A phenylalanine set among arginines and small polar side chains is the most distinctive residue of this site, which lies near the N terminus of a four helix bundle protein from Bacteria candidate phyla.

Target sequence: MDNTAFKRQLISRAFTFARNVIKLVDDFPSKRAAWVIADQLLRSATSIGANIMEAQAASSRKDFINFLNHALKSANETKFWLALAKDIAPRKREEIEKLLKEVDELARILGSSVKSLKKT

Starting nanobody (VHH): EVQLVESGGGVVQPGGSLRLSCAASGFTLSDYVMYWYRQAAGIERELIASIYVLGDTDYVDSVKGRFTISRDNSENTMYLQMNSLRAEDTGLYYCAKEKPDSPVGGEIRPSDMDVWGQGTLVTVSS

In silico complex, binder last:
């Protein structure tokens, strides 16, 4: 298996996802609930790609799998915050739905990758 | 409207150089994995170079060390610097944008692209 192309493709999607979340939260309304949701969403969304990047420097197969699991957990957390963001920023509902579809796909890729790596 | 426009093709002697440009409009080029393909007469399009969102590159073996893919994000333009050109490099060169939902970890196929340029012709002959 050529892990180089896989890592580059996955990192590319995760980075673009994080950039799109950054653009989304810039348009959140100025109220306390929106500030809290934006802060949490930014942290979890950027953590997906950050953990995939750290996996590149893993010292063992077990550490590599562990970083991908952390990325998966962050993707699942991001789903929760995006779902809440629909109520906070209703004018952005369509954009949020597109991001929910993408983070679902990222989570599916990460979950499949971890499962595949554990078999060998 | 999403568009890709190639330029820079031409006629060159073996051993010569050309620099192709791919200008993107309607989207931010650096948000997507971008590709160069080439097509010789009667043959399917061949992937020759890739540039990933974070700037990593990949090449088909036949062009490694001779071709360099790059981009200038301020100009929203991708480039292919082609050195040490050979007769076998003759063909129509396309830039392509990957679909947002393309499979990860599989072969990169023309069907995984949602935007193609019209192509720019490169002819290597003496």
């Amino acid at each position: 298996m050529d892990n180089t192309a896989f890592k580059r493709q996955l990192i590319s999607r995760a980075f673009t996802f994080a950039r799109n979340v950054i653009k989304l939260v810039d348009d959140f309304p100025s109220k306390r609930a929106a500030w809290v949701i934006a802060d949490q969403l930014l942290r979890s969304a950027t953590s997906i790609g950050a953990n995939i990047m750290e996996a590149q420097a893993a010292s063992s197969r077990k550490d590599f799998i562990n970083f991908l699991n952390h990325a998966l957990k962050s993707a699942n957390e991001t789903k929760f915050w995006l779902a809440l963001a629909k109520d906070i920023a209703p004018r952005k509902r369509e954009e949020i739905e597109k991001l929910l579809k993408e983070v679902d796909e990222l989570a599916r890729i990460l979950g499949s990758s971890v499962k595949s790596l554990k078999k060998t | 409207e999403v568009q890709l426009v190639e330029s820079g093709g031409g006629v060159v002697q073996p051993g010569g150089s050309l620099r192709l440009s791919c200008a993107a409009s309607g989207f931010t080029l650096s948000d997507y994995v971008m590709y160069w393909y080439r097509q010789a007469a009667g043959i399917e399009r061949e992937l020759i170079a890739s540039i990933y969102v974070l700037g990593d590159t990949d090449y088909v073996d036949s062009v490694k060390g001779r071709f360099t893919i790059s981009r200038d994000n301020s100009e929203n333009t991708m480039y292919l610097q082609m050195n040490s050109l050979r007769a076998e490099d003759t063909g129509l060169y396309y830039c392509a944008k990957e679909k947002p939902d393309s499979p990860v970890g599989g072969e990169i196929r023309p069907s995984d692209m949602d935007v193609w340029g019209q192509g720019t012709l490169v002819t290597v002959s003496s």

All structures here are computer models, and every effect on binding is predicted from them, with nothing measured. Numbering runs sequentially along each chain and follows no antibody scheme. Each design makes one substitution in the working design, meaning the best so far, and is compared with it. The starting nanobody has no reliably modelled position on the target.

V104A, in CDR3, is expected to reduce affinity. Alanine gives up two methyl groups and so offers less hydrophobic surface, but neither version is placed well enough to show a lost contact. The binder keeps Val104.

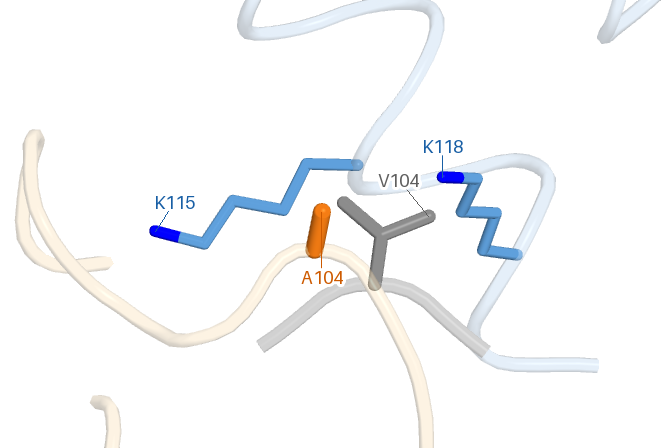
V104A near target Lys115 and Lys118, with the old binder laid onto the new pose, the old side chain gray, the new one orange and target residues blue. Here and below, any dashes link polar atoms that lie close in one sampled model; a bond that most other predictions lack is treated as absent in the text.

With G106W, also in CDR3, the modelled interface deteriorates. Tryptophan adds a large ring and restricts a backbone that glycine leaves flexible. Either could matter, though both poses are too uncertain to tell, and glycine stays.

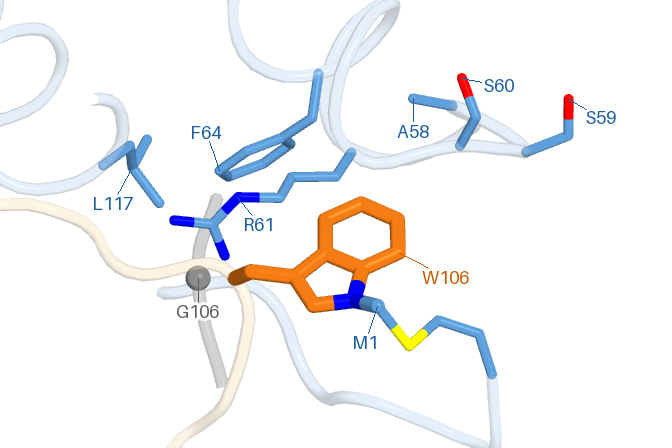
G106W, with the old binder laid onto the new pose, near target residues including Arg61, Phe64 and Leu117.

D56N in CDR2 is expected to reduce affinity and is dropped. The substitution removes a negative charge while nearly preserving shape, which suggests that the charge is useful. Neither model is dependable enough to identify a partner for it.

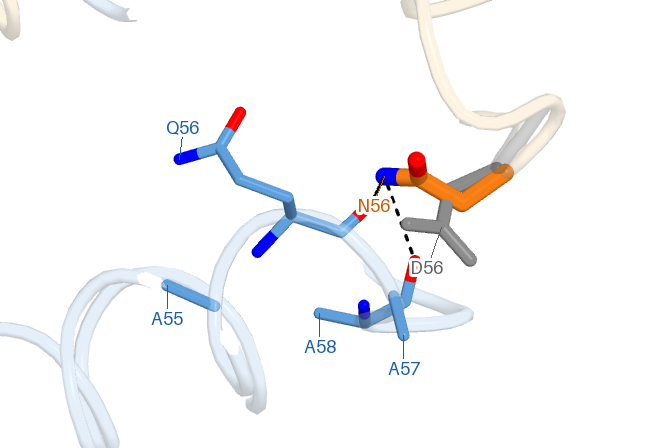
D56N, with the old binder laid onto the new pose, near target Ala55, Gln56, Ala57 and Ala58.

The modelled interface deteriorates with V53I in CDR2. Isoleucine keeps the branched, hydrophobic character of valine and adds one carbon. With no settled pose for either design, contacts cannot explain the loss, and the binder retains Val53.

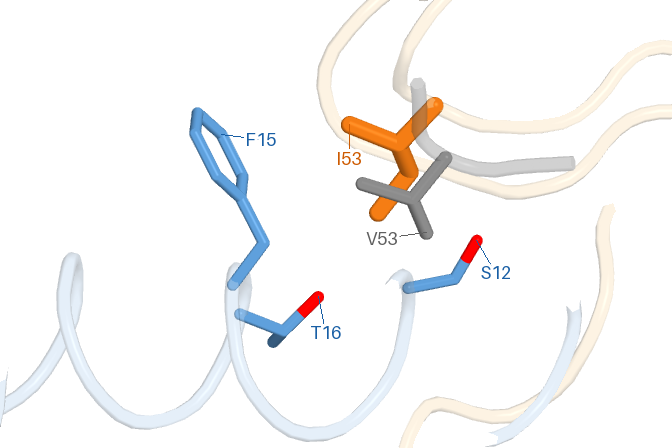
V53I beside target Ser12, Phe15 and Thr16.

S102A, in CDR3, is expected to enhance affinity. The nanobody, poorly placed until now, takes up a defined pose in which the backbone of its Ala102 hydrogen-bonds to target Arg13. Serine has the same backbone groups, so removing the hydroxyl probably acts indirectly, perhaps by favoring a suitable loop shape. This becomes the working design.

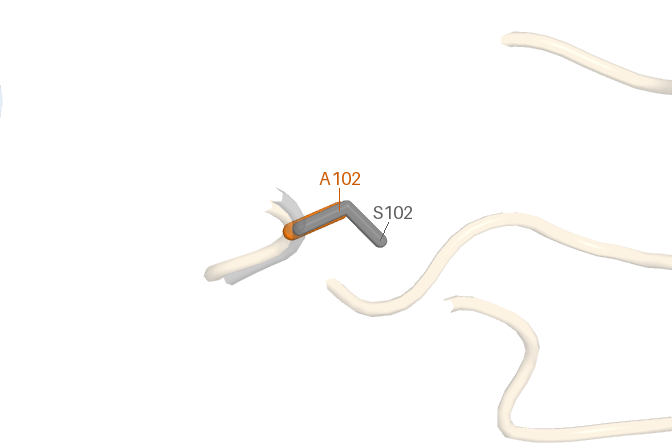
S102A, with no target residue close enough to be drawn.

Y52V in CDR2 makes the modelled interface deteriorate sharply. In the working design, binder Tyr52 lies against target Arg8 and Gln9, whereas the valine design has no reliable pose. A broad aromatic ring suits those long side chains, and valine is probably too short to cover them. Tyrosine is kept.

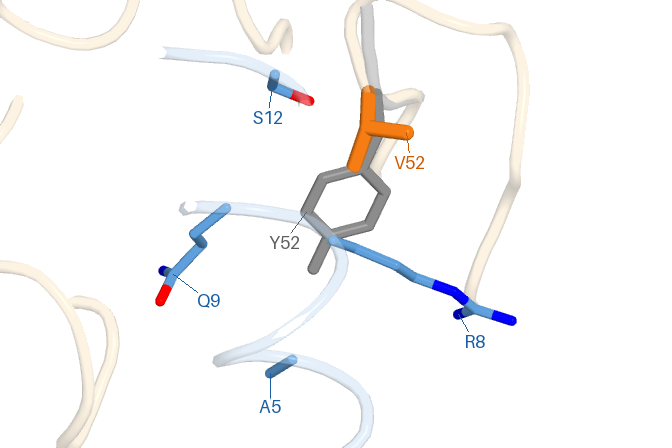
Y52V overlaid on the earlier pose, with target Ala5, Arg8, Gln9 and Ser12.

V53D is expected to reduce affinity greatly. Binder Val53 rests against target Ser12 and Phe15, and its backbone hydrogen-bonds to that serine. With aspartate, the placement becomes uncertain. A carboxylate is costly to take out of water and set against an aromatic ring, a likely reason why valine is preferred.

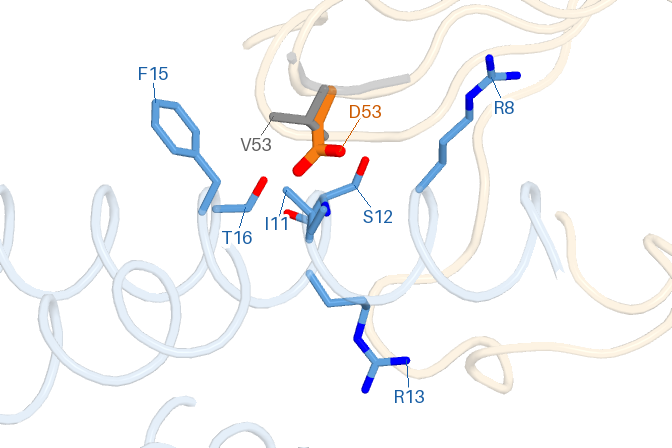
V53D overlaid on the earlier pose, with target residues including Ile11, Ser12 and Phe15.

At the neighboring CDR2 position, L54N causes the modelled interface to deteriorate severely. Binder Leu54 touches target Ile11 and Phe15, while the asparagine design cannot be placed with confidence. The two side chains are similar in size, so the polar amide is the probable mismatch with this oily patch. Leucine stays.

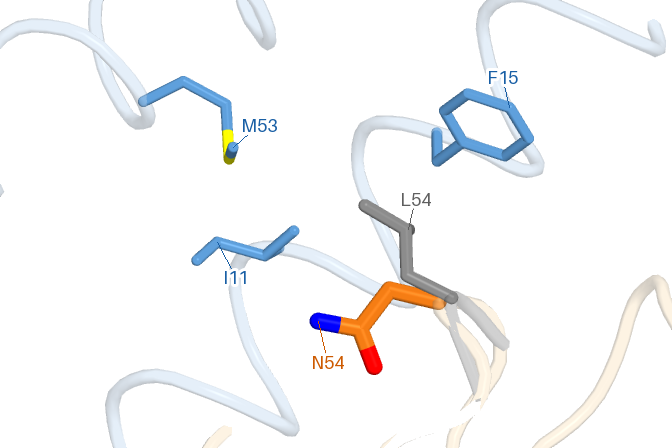
L54N overlaid on the earlier pose, with target Ile11, Phe15 and Met53.

A large drop in affinity is expected from A102E. Binder Ala102 bonds to target Arg13 through its backbone, and although glutamate might look like a natural partner for arginine, the new design has no clear pose. Alanine outranks both serine and glutamate, suggesting that this part of the loop prefers a small, nonpolar residue.

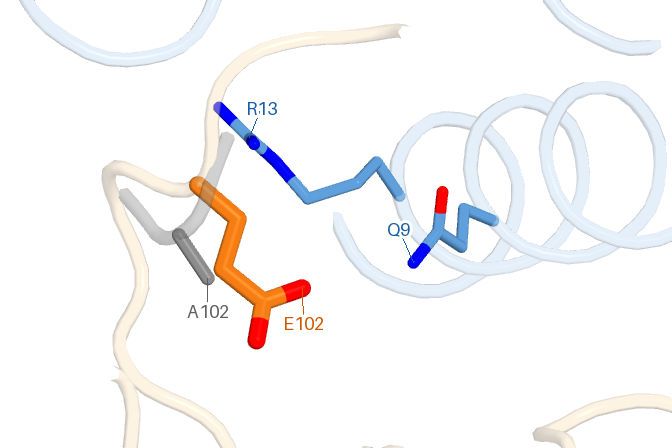
A102E overlaid on the earlier pose, with target Gln9 and Arg13.

With V33I in CDR1, the modelled interface improves. Binder Val33 only grazes target Ser12, whereas Ile33 fits against both Ser12 and Gln9. The extra carbon appears to fill a small gap beside the helix, where even polar residues offer surface for packing. V33I joins S102A in the working design.

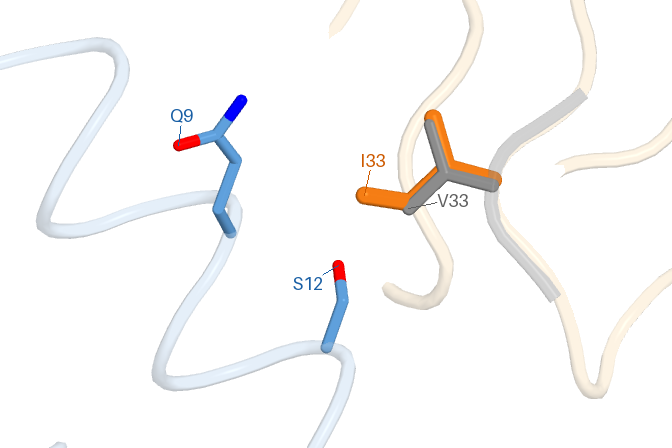
V33I beside target Gln9 and Ser12.

L54N, now made alongside Ile33, is expected to reduce affinity strongly. Here binder Leu54 reaches target Met53 as well as Ile11 and Phe15, and asparagine again leaves the pose unresolved. Better packing in CDR1 does not seem to make up for a polar group in this hydrophobic cluster, so leucine remains.

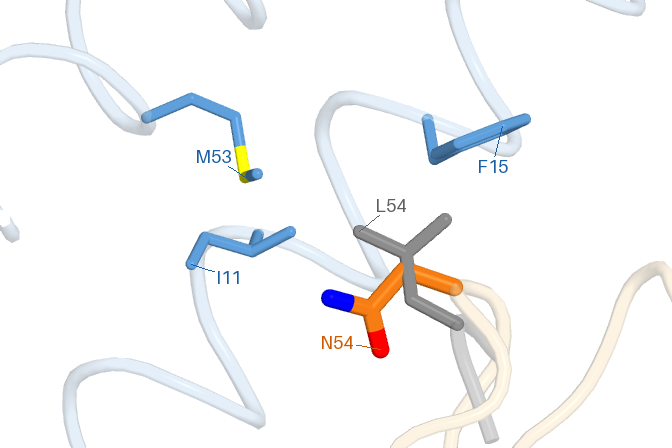
L54N beside target Ile11, Phe15 and Met53.

With V53F, the modelled interface deteriorates markedly. Valine's packing against target Ser12 and Phe15, and its backbone bond to Ser12, give way to an uncertain pose. The ring may be too bulky where the backbone comes so close to the helix. Since isoleucine and aspartate also rank below valine, both size and polarity seem constrained.

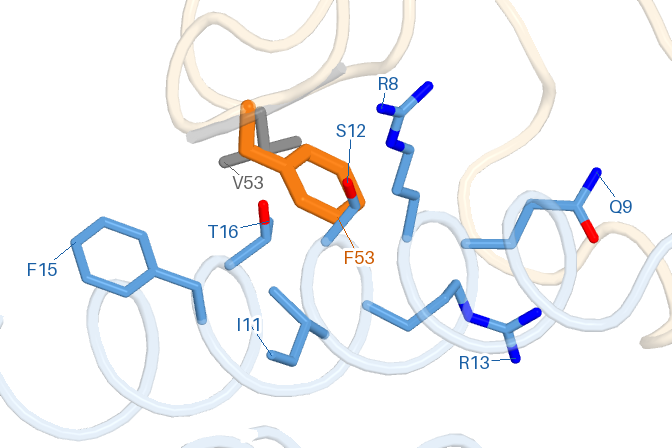
V53F overlaid on the earlier pose, with target residues including Ser12, Phe15 and Thr16.

P100V, in CDR3, is expected to reduce affinity substantially. The backbone of binder Pro100 accepts a hydrogen bond from target Arg13, while the valine design has no trustworthy placement. Valine has the same carbonyl, so proline's contribution is plausibly the ring that holds the loop in shape. Proline is retained.

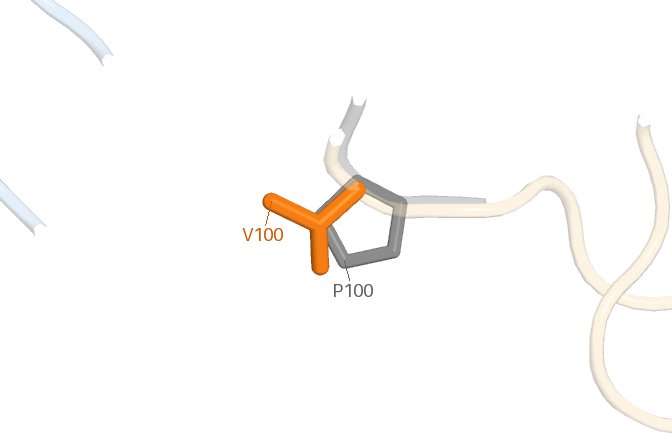
P100V overlaid on the earlier pose, with no target residue close enough to be drawn.

The modelled interface improves with G105S in CDR3. Serine keeps the backbone hydrogen bond that glycine makes to target Gln9, and binder Gly106 and Glu107 each gain a backbone bond to the same glutamine. The less flexible residue may settle the loop around it. G105S is carried forward with S102A and V33I.

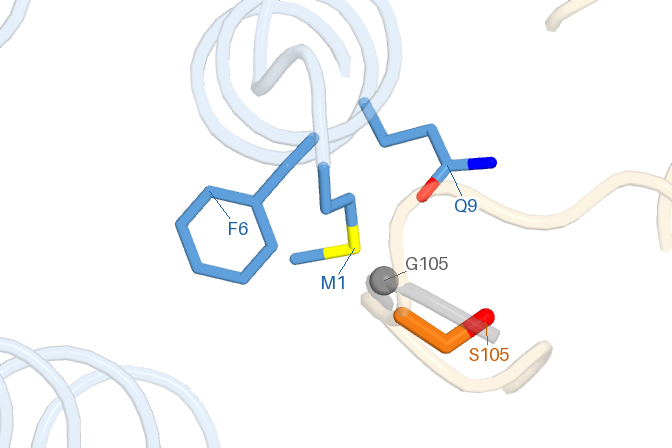
G105S beside target Met1, Phe6 and Gln9.

D58Y in CDR2 is expected to reduce affinity by a wide margin and is set aside. Binder Asp58 makes only glancing contact with target Arg8, and the tyrosine design lacks a dependable pose. Added bulk or lost charge near the arginine could contribute, but so light a contact does not explain so large an effect.

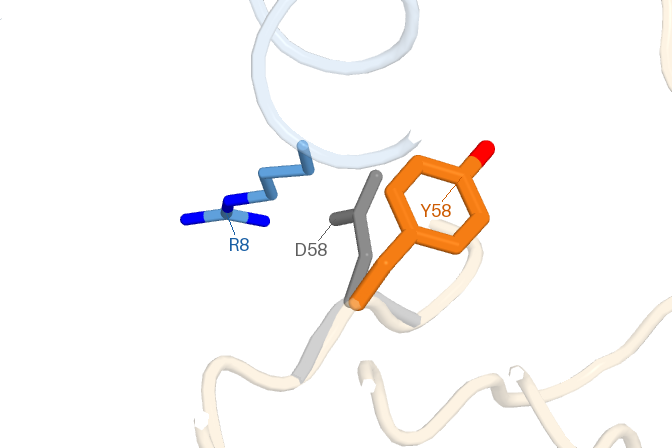
D58Y overlaid on the earlier pose, with target Arg8.

V104F makes the modelled interface deteriorate greatly. Binder Val104 nestles among target Phe6, Gln9, Leu10 and Ile109. Phenylalanine keeps those neighbors and also reaches target Arg13, Glu105 and Leu106, but binder Ser105 loses its backbone bond to Gln9. The ring may push the loop out of position, so that wider contact comes with a poorer fit. Valine, which also outranks alanine, stays.

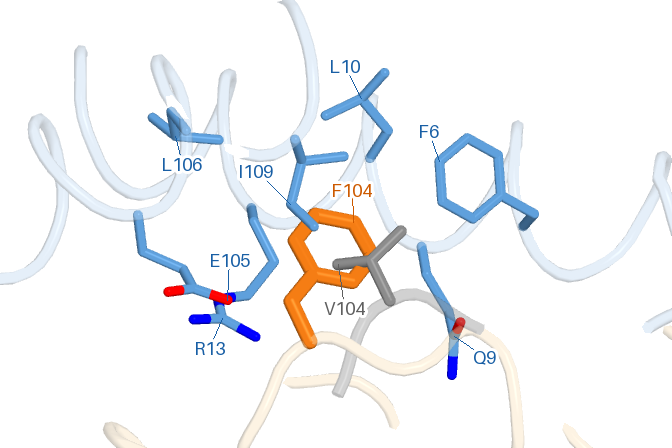
V104F among target Phe6, Gln9, Leu10, Arg13, Glu105, Leu106 and Ile109.

S105I is expected to reduce affinity sharply. Binder Ser105 hydrogen-bonds to target Gln9 through its backbone, and with isoleucine the nanobody's position is in doubt. A hydrophobic side chain that branches next to the backbone may not suit the turn this loop makes. The working design is unchanged.

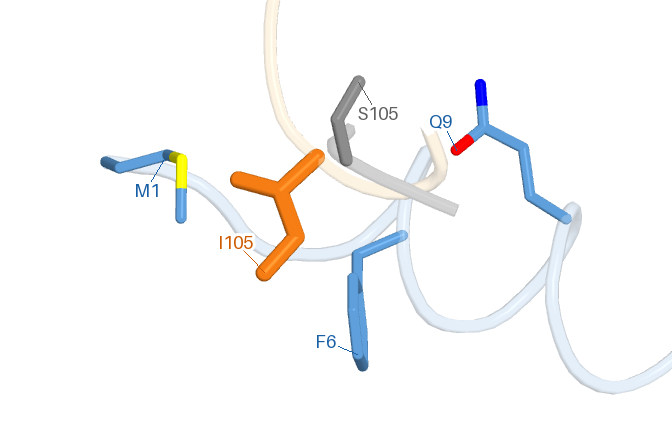
S105I overlaid on the earlier pose, with target Met1, Phe6 and Gln9.

With S105N, the modelled interface improves. Asparagine preserves the backbone bond to target Gln9, and binder Pro100 regains the backbone bond to target Arg13 seen in an earlier working design. Asparagine is polar and readily adopts turn conformations, which may explain its advantage over both serine and isoleucine. The substitution is kept.

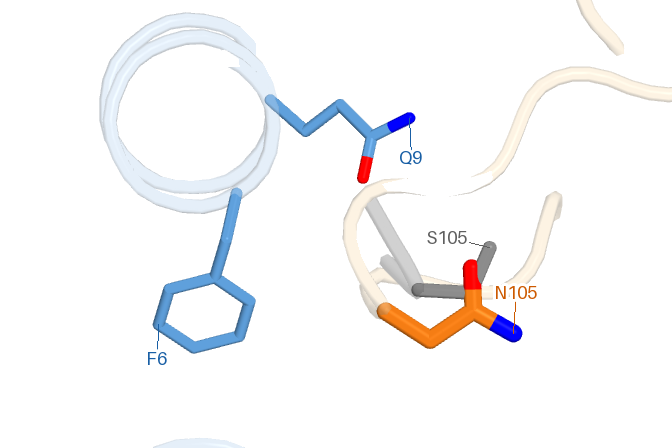
S105N beside target Phe6 and Gln9.

The best design overall differs from the start by V33I, S102A and G105N. Its interface is modelled with confidence, and it is expected to bind far better than the starting nanobody.

Final sequence: EVQLVESGGGVVQPGGSLRLSCAASGFTLSDYIMYWYRQAAGIERELIASIYVLGDTDYVDSVKGRFTISRDNSENTMYLQMNSLRAEDTGLYYCAKEKPDAPVNGEIRPSDMDVWGQGTLVTVSS

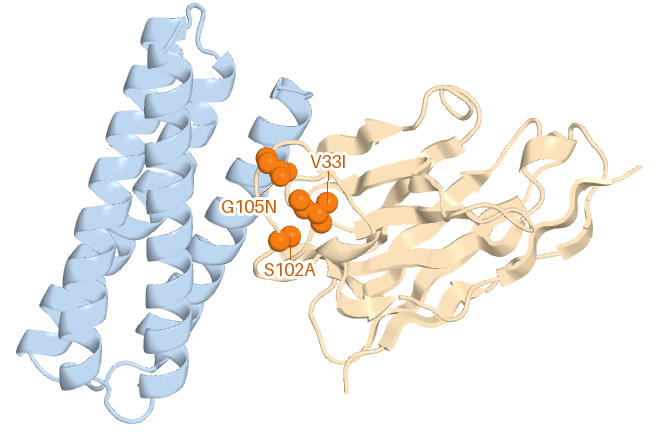
The whole final complex, with the target pale blue, the binder pale orange and the side chains that differ from the start as orange spheres.

The predictions favor a binder that lies along the target's first helix and covers two hydrophobic patches with closely sized aliphatic side chains. In CDR2, binder Val53 and Leu54 meet target Phe15, with the leucine extending to Ile11 and Met53. In CDR3, binder Val104 fits among target Phe6, Leu10 and Ile109. Between these patches, the models prefer tyrosine at binder position 52, against target Arg8, and isoleucine at 33, against target Gln9 and Ser12.

Much of the modelled polar recognition uses the binder's backbone. Its Pro100 and Ala102 bond to target Arg13, while its Asn105, Gly106 and Glu107 bond to target Gln9. The favored residues here appear to be those that support the loop's shape: proline at 100, alanine at 102, a polar turn former at 105 and glycine at 106. Around the edge, binder Asp56 and Thr57 contact target Arg8, binder Ser30 hydrogen-bonds to target Arg19, and binder Asp31 forms salt bridges with target Arg19 and Lys23, although no design tests positions 30, 31 or 57.

The predictions disfavor polar or charged replacements at binder positions 53 and 54, extra bulk at 53, 104 and 106, and smaller side chains at 52 and 104. They also argue against glutamate at 102, branching next to the backbone at 100 and 105, and giving up the aspartates at 56 and 58. What they reward is snug hydrophobic packing that leaves the CDR3 backbone able to reach target Gln9 and Arg13.